Side-chain changes in an antibody Fv directed at an Anolis EF-hand protein

The target is an EF-hand domain-containing protein from the lizard Anolis, and the sequence used may be just one domain of it. Every structure and binding outcome described here comes from computation, and none has been measured.

Target sequence: MTKTKMETVADNIIDMFHNYSGQSKDSEKDTLDPVEFKKMIEVELPHFVKQVRDPKALENFFAKVDGNKNKHINFEEFMKLFGEFVVLSHEKFHHQEGGPHDHPHHH

Starting Fv: VH: EVQLVQSGAEVKKPGESLKISCKGSGYTDVFLWIGWVRQMPGKGLEWMGVIYLDDSDARYSPSFQGQVTISADKSISTAYLQWSSLKASDTAMYYCARTRAMKTDSGVEYYMDVWGKGTTVTVSS VL: QSVLTQPPSASGTPGQRVTISCSGSSSNIGSNDVYWYQQLPGTAPKLFIYRNDRRPSGVPDRFSGSKSGTSASLAISGLRSEDEADYYCAATDSSTDAVVFGTGTKVTVL

Computed backbone of the complex, before any changes:
Amino acid sequence: MTKTKMETVADNIIDMFHNYSGQSKDSEKDTLDPVEFKKMIEVELPHFVKQVRDPKALENFFAKVDGNKNKHINFEEFMKLFGEFVVLSHEKFHHQEGGPHDHPHHH
Amino acid sequence: EVQLVQSGAEVKKPGESLKISCKGSGYTDVFLWIGWVRQMPGKGLEWMGVIYLDDSDARYSPSFQGQVTISADKSISTAYLQWSSLKASDTAMYYCARTRAMKTDSGVEYYMDVWGKGTTVTVSS
Amino acid sequence: QSVLTQPPSASGTPGQRVTISCSGSSSNIGSNDVYWYQQLPGTAPKLFIYRNDRRPSGVPDRFSGSKSGTSASLAISGLRSEDEADYYCAATDSSTDAVVFGTGTKVTVL
């Protein structure tokens, strides 16, 4: 009856994909165009965009997405690109102390 | 958060022209399809057509082709529905709606996910 | 077909399940997804189901849609007084590329 927290997250991702489909002039069913994908990221995840520490990496990510305006992103590709963006936003630069004895961290 | 603001109620006589408007507000841009739906008093919904604001590409239901004109002014995020000569049978509520348009193997599919409040048009002698 | 066929009315008591049928043809429901709209008295329609069985944010999960062949169905479980409205199905007809609406069903809560 009541969905779990993770099921709600999954549903929200699926619904967001569909909410941005059909805006571009020649949008195809069950896909996003690069314009629609970029719009979703910028409108829905503005704080994640600001978190990207390397502005060149962000530019390159969007350039990859924009590389073919007629490219249609199905849900599988959307999940890959969305995951790449979240990783890019979450990823931090680190200094390594330069030895095999670096302490791993766990969450 | 798209909101659609429609022009006010109209009372007209047969033979007069009329142009009603639907303006997008909130977060809007030119990548916006606006559809038009008629509802005659006490009747159901009838899809009239749709327009893409960026290039004014208007597409019509066969039932309304040649009966009305759908147009747009993208500089103000506005779509229009227009009659050159109104008939008493044009008395109805007219809704505009943000429309999703998706190519399919069989053509195109549309659905309306944000609706205006409607414009009442009354045509009587 | 230029219109989808729905029963003119449906009714139930609070807590009951009400089902609304929607019958079309191979060129509309048989080829394309079905959408459902709720119209409360004196208000604009509102999208309640898209792509056969999905709910937009804010639509209660007691509303569900399904499609089989050239027919579709909307179910309202746990019927409430605020569900009293007209309900319209819709699909694009591939022969015309035009949306066709159903005839509408008035749901009454007894």

The site comprises a helical stretch from Asp11 to Tyr20, the polar, highly charged loop from Ser21 to Thr31, and Lys39 and Val43 on a later helix, with the N-terminus at its edge. Binder residues carry H: or L: for the heavy or light chain, and target residues have no prefix. Numbering is sequential along each chain and follows no antibody scheme. Each step modifies the working design, the best found so far, and is compared with it.

(1) Swapping in H:V30T+R100H+M102Q is predicted to make the Fv a stronger binder. In CDR-H3, H:Met102 only rests against Lys29, whereas glutamine hydrogen-bonds to Ser21, Ser27 and the Glu28 backbone and packs along the loop. H:Arg100 hydrogen-bonds to Asn19; histidine instead packs against it and bonds to the Ser21 backbone. Neither residue at H:30 makes steady contact. An amide that both donates and accepts hydrogen bonds plausibly suits this polar loop, though its share of the gain is not isolated. All three changes are carried forward.

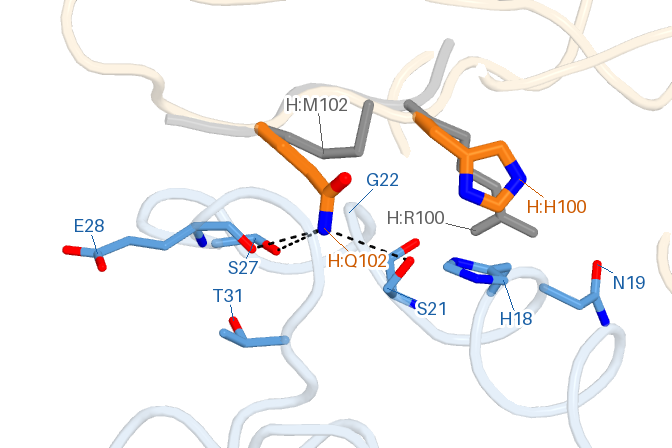
H:M102Q and H:R100H near Asn19, Ser21, Ser27 and Glu28, with old side chains gray, new ones orange and target residues blue. Only one of the repeated predictions is pictured each time, with dashes for its possible hydrogen bonds; the text counts only contacts that most of the models share.

(2) The variant carrying H:A101G+Q102G underperforms the working design in predicted binding. The backbone hydrogen bond from H:101 to Gly22 survives, but H:Gly102 loses the glutamine's hydrogen bonds and only grazes Ser27 to Lys29. L:Asp33 also comes near the like-charged Asp30. The missing amide is a likely cause, perhaps compounded by a more flexible CDR-H3.

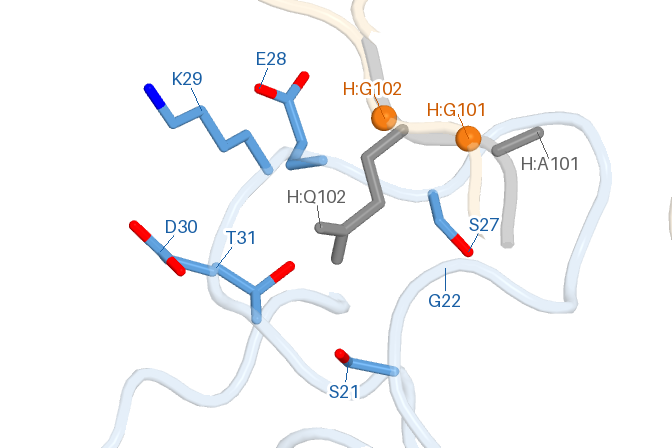
H:Q102G and H:A101G beside Ser21, Gly22 and Ser27 to Thr31.

(3) The H:Y52R+D57F form is expected to grip the target far less tightly. In CDR-H2, H:Tyr52 bonds to the Gln23 backbone and packs against Ser24 and Lys25, while H:Asp57 forms a salt bridge with Lys25. The variant has no reliable modelled placement, so its contacts are unknown. Removing an acid and adding a cation beside a lysine is probably unfavorable.

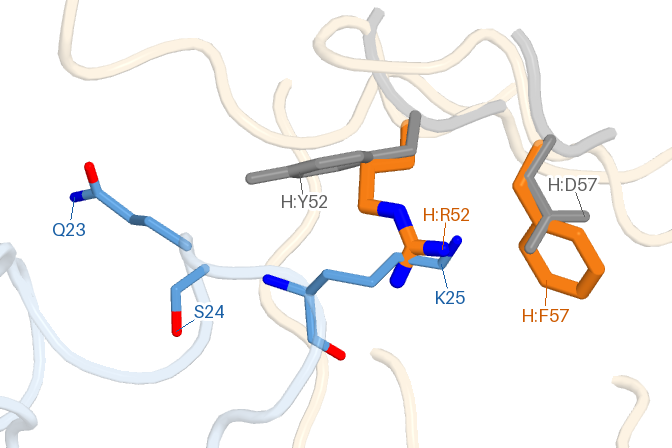
H:Y52R and H:D57F, overlaid on the earlier design's pose, with Gln23, Ser24 and Lys25.

(4) Carrying H:Y27F+Y111F and L:R51E, the Fv is predicted to be a much weaker binder. H:Tyr27 lies against Lys39, H:Tyr111 brushes His18, and L:Arg51 bonds to His18 and pairs with Asp30. No dependable complex emerges. Glutamate may be repelled by Asp30, although the lost tyrosine hydroxyls could also matter.

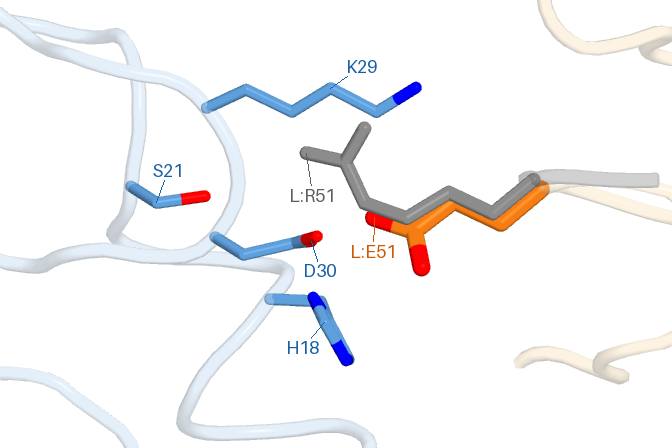
L:R51E with His18, Ser21, Lys29 and Asp30.

(5) If H:D55Q and L:Y50K go ahead, the working design is expected to remain by far the better binder. H:Asp55 forms a salt bridge with Lys25, and the framework residue L:Tyr50 hydrogen-bonds to Asp15 while packing against His18. The variant's position is uncertain. Glutamine lacks the charge and lysine the flat ring, and either loss might be responsible.

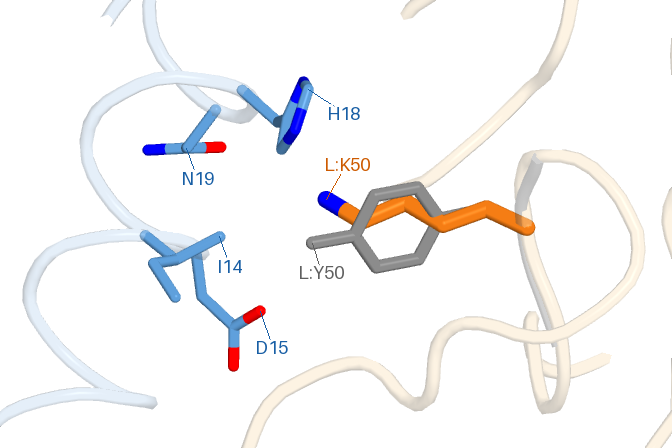
L:Y50K, superimposed on the earlier pose, with Ile14, Asp15, His18 and Asn19.

(6) Introducing H:L32F+D55G leaves a far weaker binder in the prediction. H:Leu32, in CDR-H1, only skims Gln23, and glycine cannot reproduce the H:Asp55 salt bridge. The variant cannot be placed with confidence. A second poor result without this aspartate suggests that its charge matters, but the bulkier phenylalanine may also fit badly.

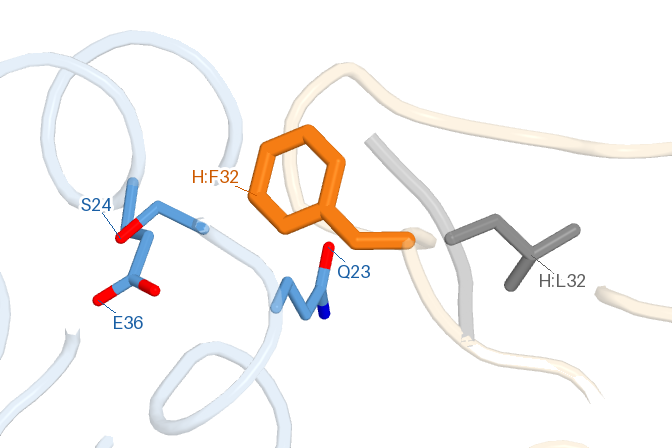
H:L32F, laid onto the earlier pose, with Gln23, Ser24 and Glu36.

(7) With H:R98N and L:D33R, the Fv falls far short of the working design in computed binding. H:Arg98 hydrogen-bonds to Asn19, and L:Asp33 in CDR-L1 pairs with Lys29. No trustworthy arrangement is found for the variant. Asparagine may be too short to reach Asn19, and the charge reversal would set arginine against a lysine.

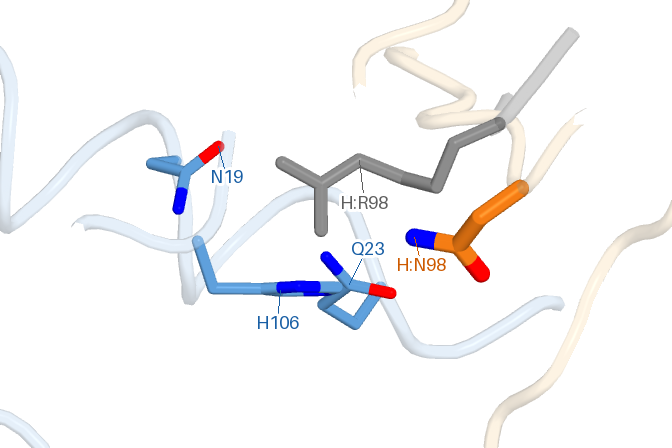
H:R98N with Asn19, Gln23 and His106.

(8) The H:Y52I+D57F+H100M form is predicted to hold the target much more loosely. Hydrophobic side chains replace groups that bond to the Gln23 backbone, Lys25 and the Ser21 backbone, respectively, and the docking becomes unreliable. Such residues probably compensate poorly for lost polar partners. H:D57F recurs from step 3, again with other changes.

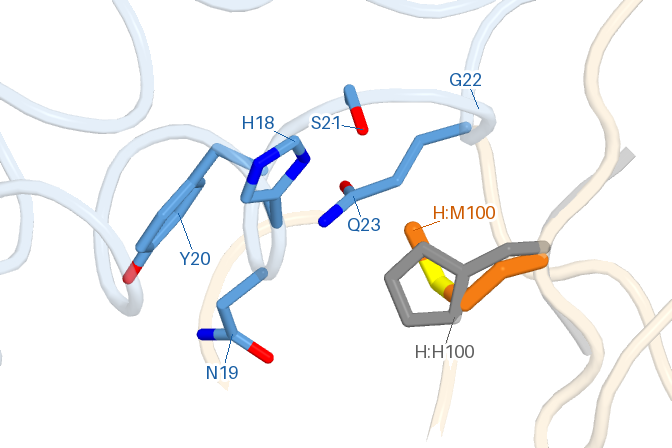
H:H100M, overlaid on the earlier pose, with His18 to Gln23.

(9) Carrying H:D57I+Q102R and L:P56Y, the Fv is expected to bind far more weakly. Isoleucine cannot pair with Lys25 as H:Asp57 does, and arginine may be too long for the space H:Gln102 occupies near Lys29. L:Pro56 makes only glancing contact with Asp15. Without a credible model of the complex, these explanations remain tentative.

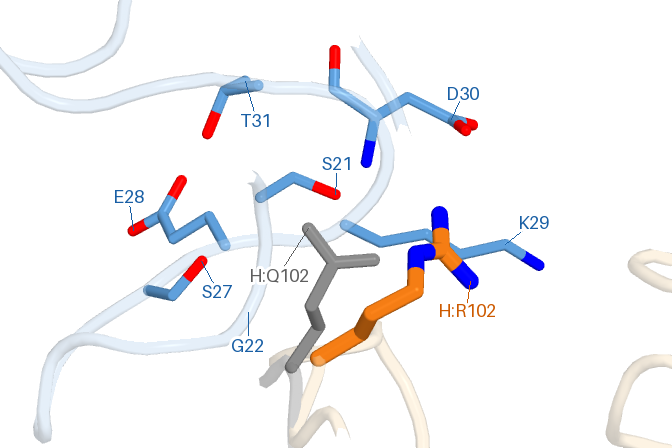
H:Q102R, superimposed on the earlier pose, with Ser21, Gly22 and Ser27 to Thr31.

(10) If H:W33T+K103N and L:R51Y are made, the working design keeps a large predicted advantage. H:Trp33 packs against Gln23 and Lys25, H:Lys103 pairs with Asp26 and bonds backbone to backbone with Ser27 and Lys29, and L:Arg51 engages His18 and Asp30. The variant's binding mode is unresolved. Losing a broad ring and both positive charges together may be too costly.

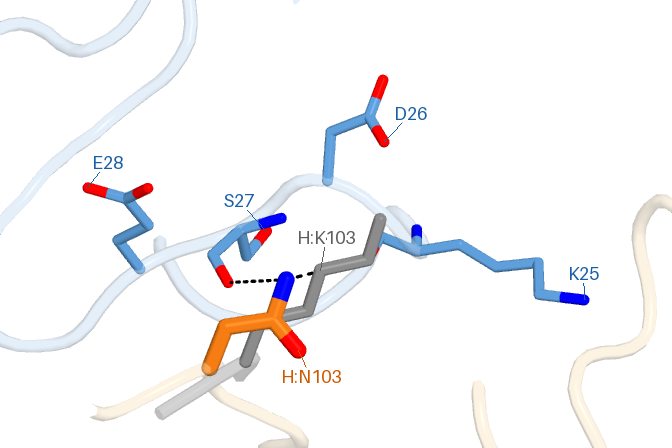
H:K103N with Lys25, Asp26, Ser27 and Glu28.

(11) Swapping in L:D33V+R54P is expected to weaken binding greatly. L:Asp33 pairs with Lys29, and L:Arg54 lies against Ile14; the variant settles into no convincing position. Valine, like arginine in step 7, removes an acid facing Lys29, while proline may distort CDR-L2.

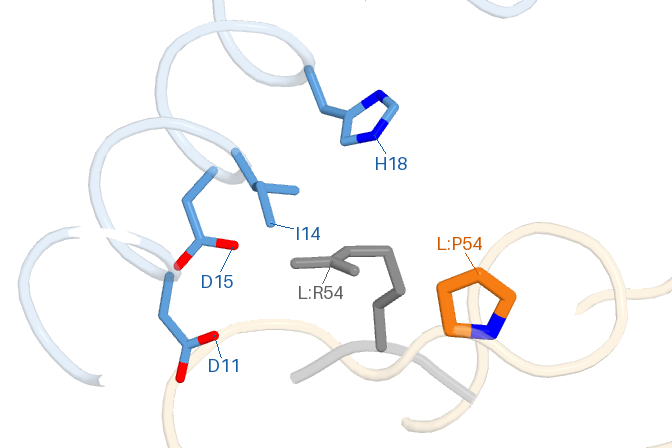
L:R54P with Asp11, Ile14, Asp15 and His18.

(12) The variant bearing H:H100L+A101R greatly underperforms the working design in modelled binding. H:His100 contacts Asn19 and Ser21, and the H:Ala101 backbone bonds to Gly22. The new contacts cannot be established. Leucine has no side-chain hydrogen bond to offer, and arginine may crowd a place where the two backbones meet.

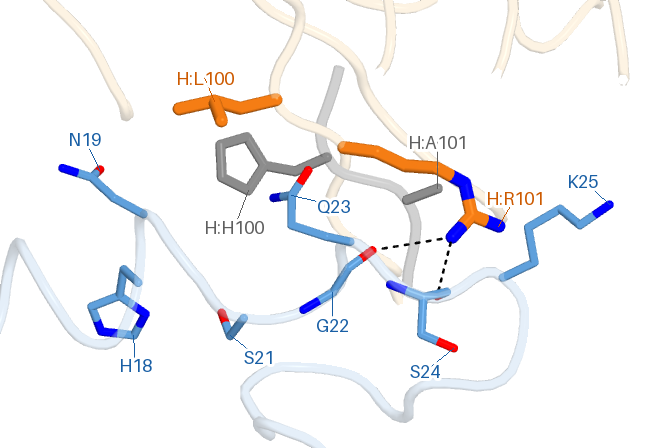
H:A101R and H:H100L beside His18, Asn19 and Ser21 to Lys25.

(13) The H:H100T+Y111D form has a far weaker predicted grip. It gives up the histidine that reaches Ser21 and the tyrosine that brushes His18, and yields no reliable complex. Threonine, though polar, may be too short. Methionine, leucine and threonine at H:100 all accompany large losses, but none is tested alone.

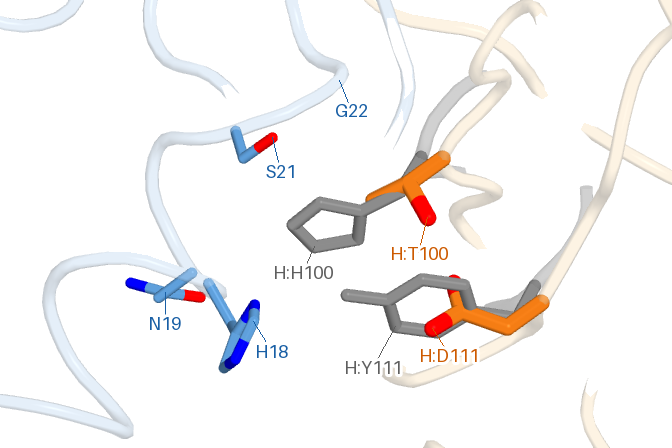
H:H100T and H:Y111D with His18, Asn19, Ser21 and Gly22.

(14) Carrying L:R51H+S57Y, the Fv is predicted to be a stronger binder than the working design. In CDR-L2, L:His51 packs against His18, giving up arginine's hydrogen bond there and its salt bridge to Asp30. L:Tyr57 rests on Asn12, whereas the serine bonded through its backbone to Asp15. Ring packing on the helix may outweigh the lost polar contacts. The Asp30 bridge thus appears dispensable, so its loss alone is unlikely to explain steps 4 and 10. Both changes are retained.

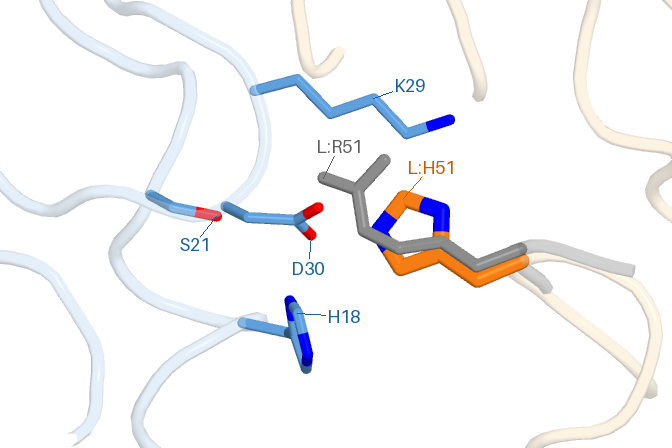
L:R51H with His18, Ser21, Lys29 and Asp30.

(15) If H:F31P+E109W goes ahead, the working design remains the better predicted binder. H:Phe31 packs against Val35, whereas proline merely grazes Gln23. H:Trp109 lies against Lys29 but cannot form the glutamate's salt bridge. Elsewhere H:Asp55 gains packing with Lys25, while H:Lys103 loses its bridge to Asp26 and H:Gln102 its contact with Gly22. Weaker charge pairing with the loop may account for the decline.

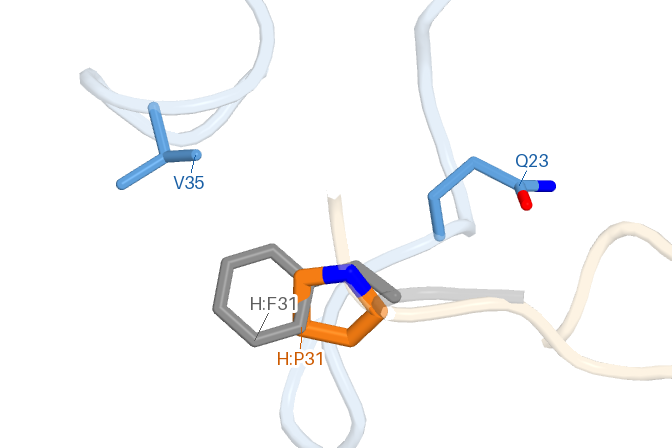
H:F31P with Gln23 and Val35.

(16) Substituting H:Q102N and L:H51Q+R54T is predicted to leave a much weaker binder. H:Asn102 touches Glu28 and Lys29 but loses the hydrogen bond to Ser21, suggesting that the shorter amide lacks reach. L:Gln51 exchanges His18 packing for a hydrogen bond to Asp30. L:Thr54 makes no steady contact, where arginine now pairs with Asp11 and Asp15 and lies on Ile14. L:Tyr57 gains a backbone bond to Asp15, but contacts with Val35, the Lys25 backbone and Asp26 disappear. The damage seems spread across both chains.

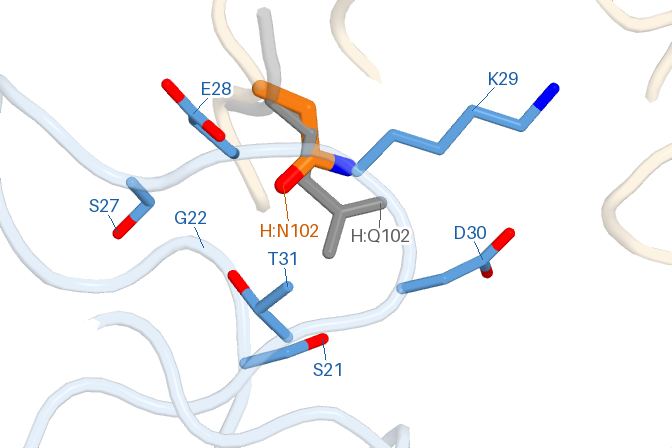
H:Q102N with Ser21, Gly22 and Ser27 to Thr31.

(17) The variant with H:F31M+Y52H outperforms the working design in predicted binding. H:Met31 leaves Val35 and only brushes Gln23. H:His52 keeps the tyrosine's packing against Lys25, loses that against Ser24, and bonds to the backbone of Gln23 instead of Lys25. H:Tyr27 gains contact with Val43, and H:Thr30 with Tyr20 and Lys39, so CDR-H1 may sit more favorably. The Val35 contact appears expendable, and its loss alone probably does not explain step 15. Both changes are kept.

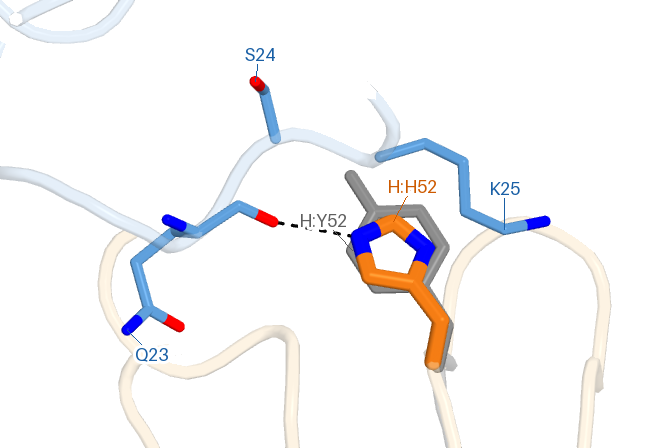
H:Y52H with Gln23, Ser24 and Lys25.

The best design overall is that of step 17, which combines H:V30T+F31M+Y52H+R100H+M102Q with L:R51H+S57Y. It is predicted to bind far better than the starting Fv, with a confidently modelled interface.

Final Fv: VH: EVQLVQSGAEVKKPGESLKISCKGSGYTDTMLWIGWVRQMPGKGLEWMGVIHLDDSDARYSPSFQGQVTISADKSISTAYLQWSSLKASDTAMYYCARTHAQKTDSGVEYYMDVWGKGTTVTVSS VL: QSVLTQPPSASGTPGQRVTISCSGSSSNIGSNDVYWYQQLPGTAPKLFIYHNDRRPYGVPDRFSGSKSGTSASLAISGLRSEDEADYYCAATDSSTDAVVFGTGTKVTVL

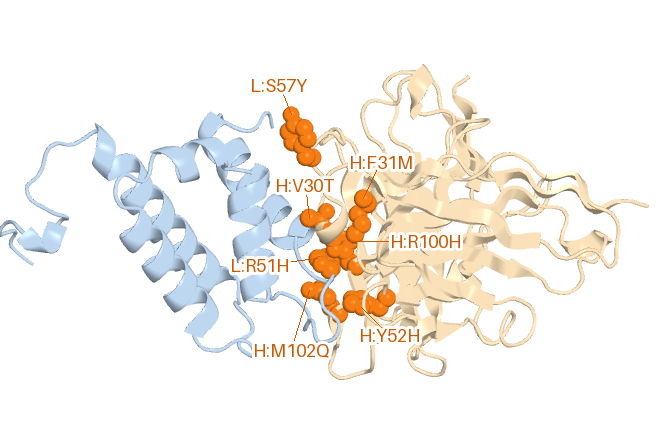
The final complex, with the target pale blue, the binder pale orange and side chains that differ from the start as orange spheres.

The predictions favor a binder that meets the target's loop with hydrogen bonds and complementary charge, although no position is tested in isolation. In CDR-H3 they favor arginine at H:98 for Asn19, histidine at H:100 for Asn19 and Ser21, a small residue at H:101, and glutamine at H:102, long enough to reach Ser21 and Ser27. Lys25 is best met by aspartates at H:55 and H:57, with tryptophan at H:33 and a hydrogen-bonding ring at H:52. Lys29 calls for acids at H:109 and L:33, and Asp26 for lysine at H:103.

On the helices, the favored arrangement has L:Tyr50 and L:His51 against His18, L:Arg54 at Ile14 and Asp15, and H:Tyr27, H:Asp29 and H:Thr30 covering Val43, Lys39 and Tyr20. Contacts with Asp30 and Val35 appear optional. The predictions argue against removing or reversing the acids that face the two loop lysines, replacing the loop's polar partners with hydrophobic residues, shortening H:Gln102 or L:Arg54, and adding bulk where CDR-H3 meets the target backbone.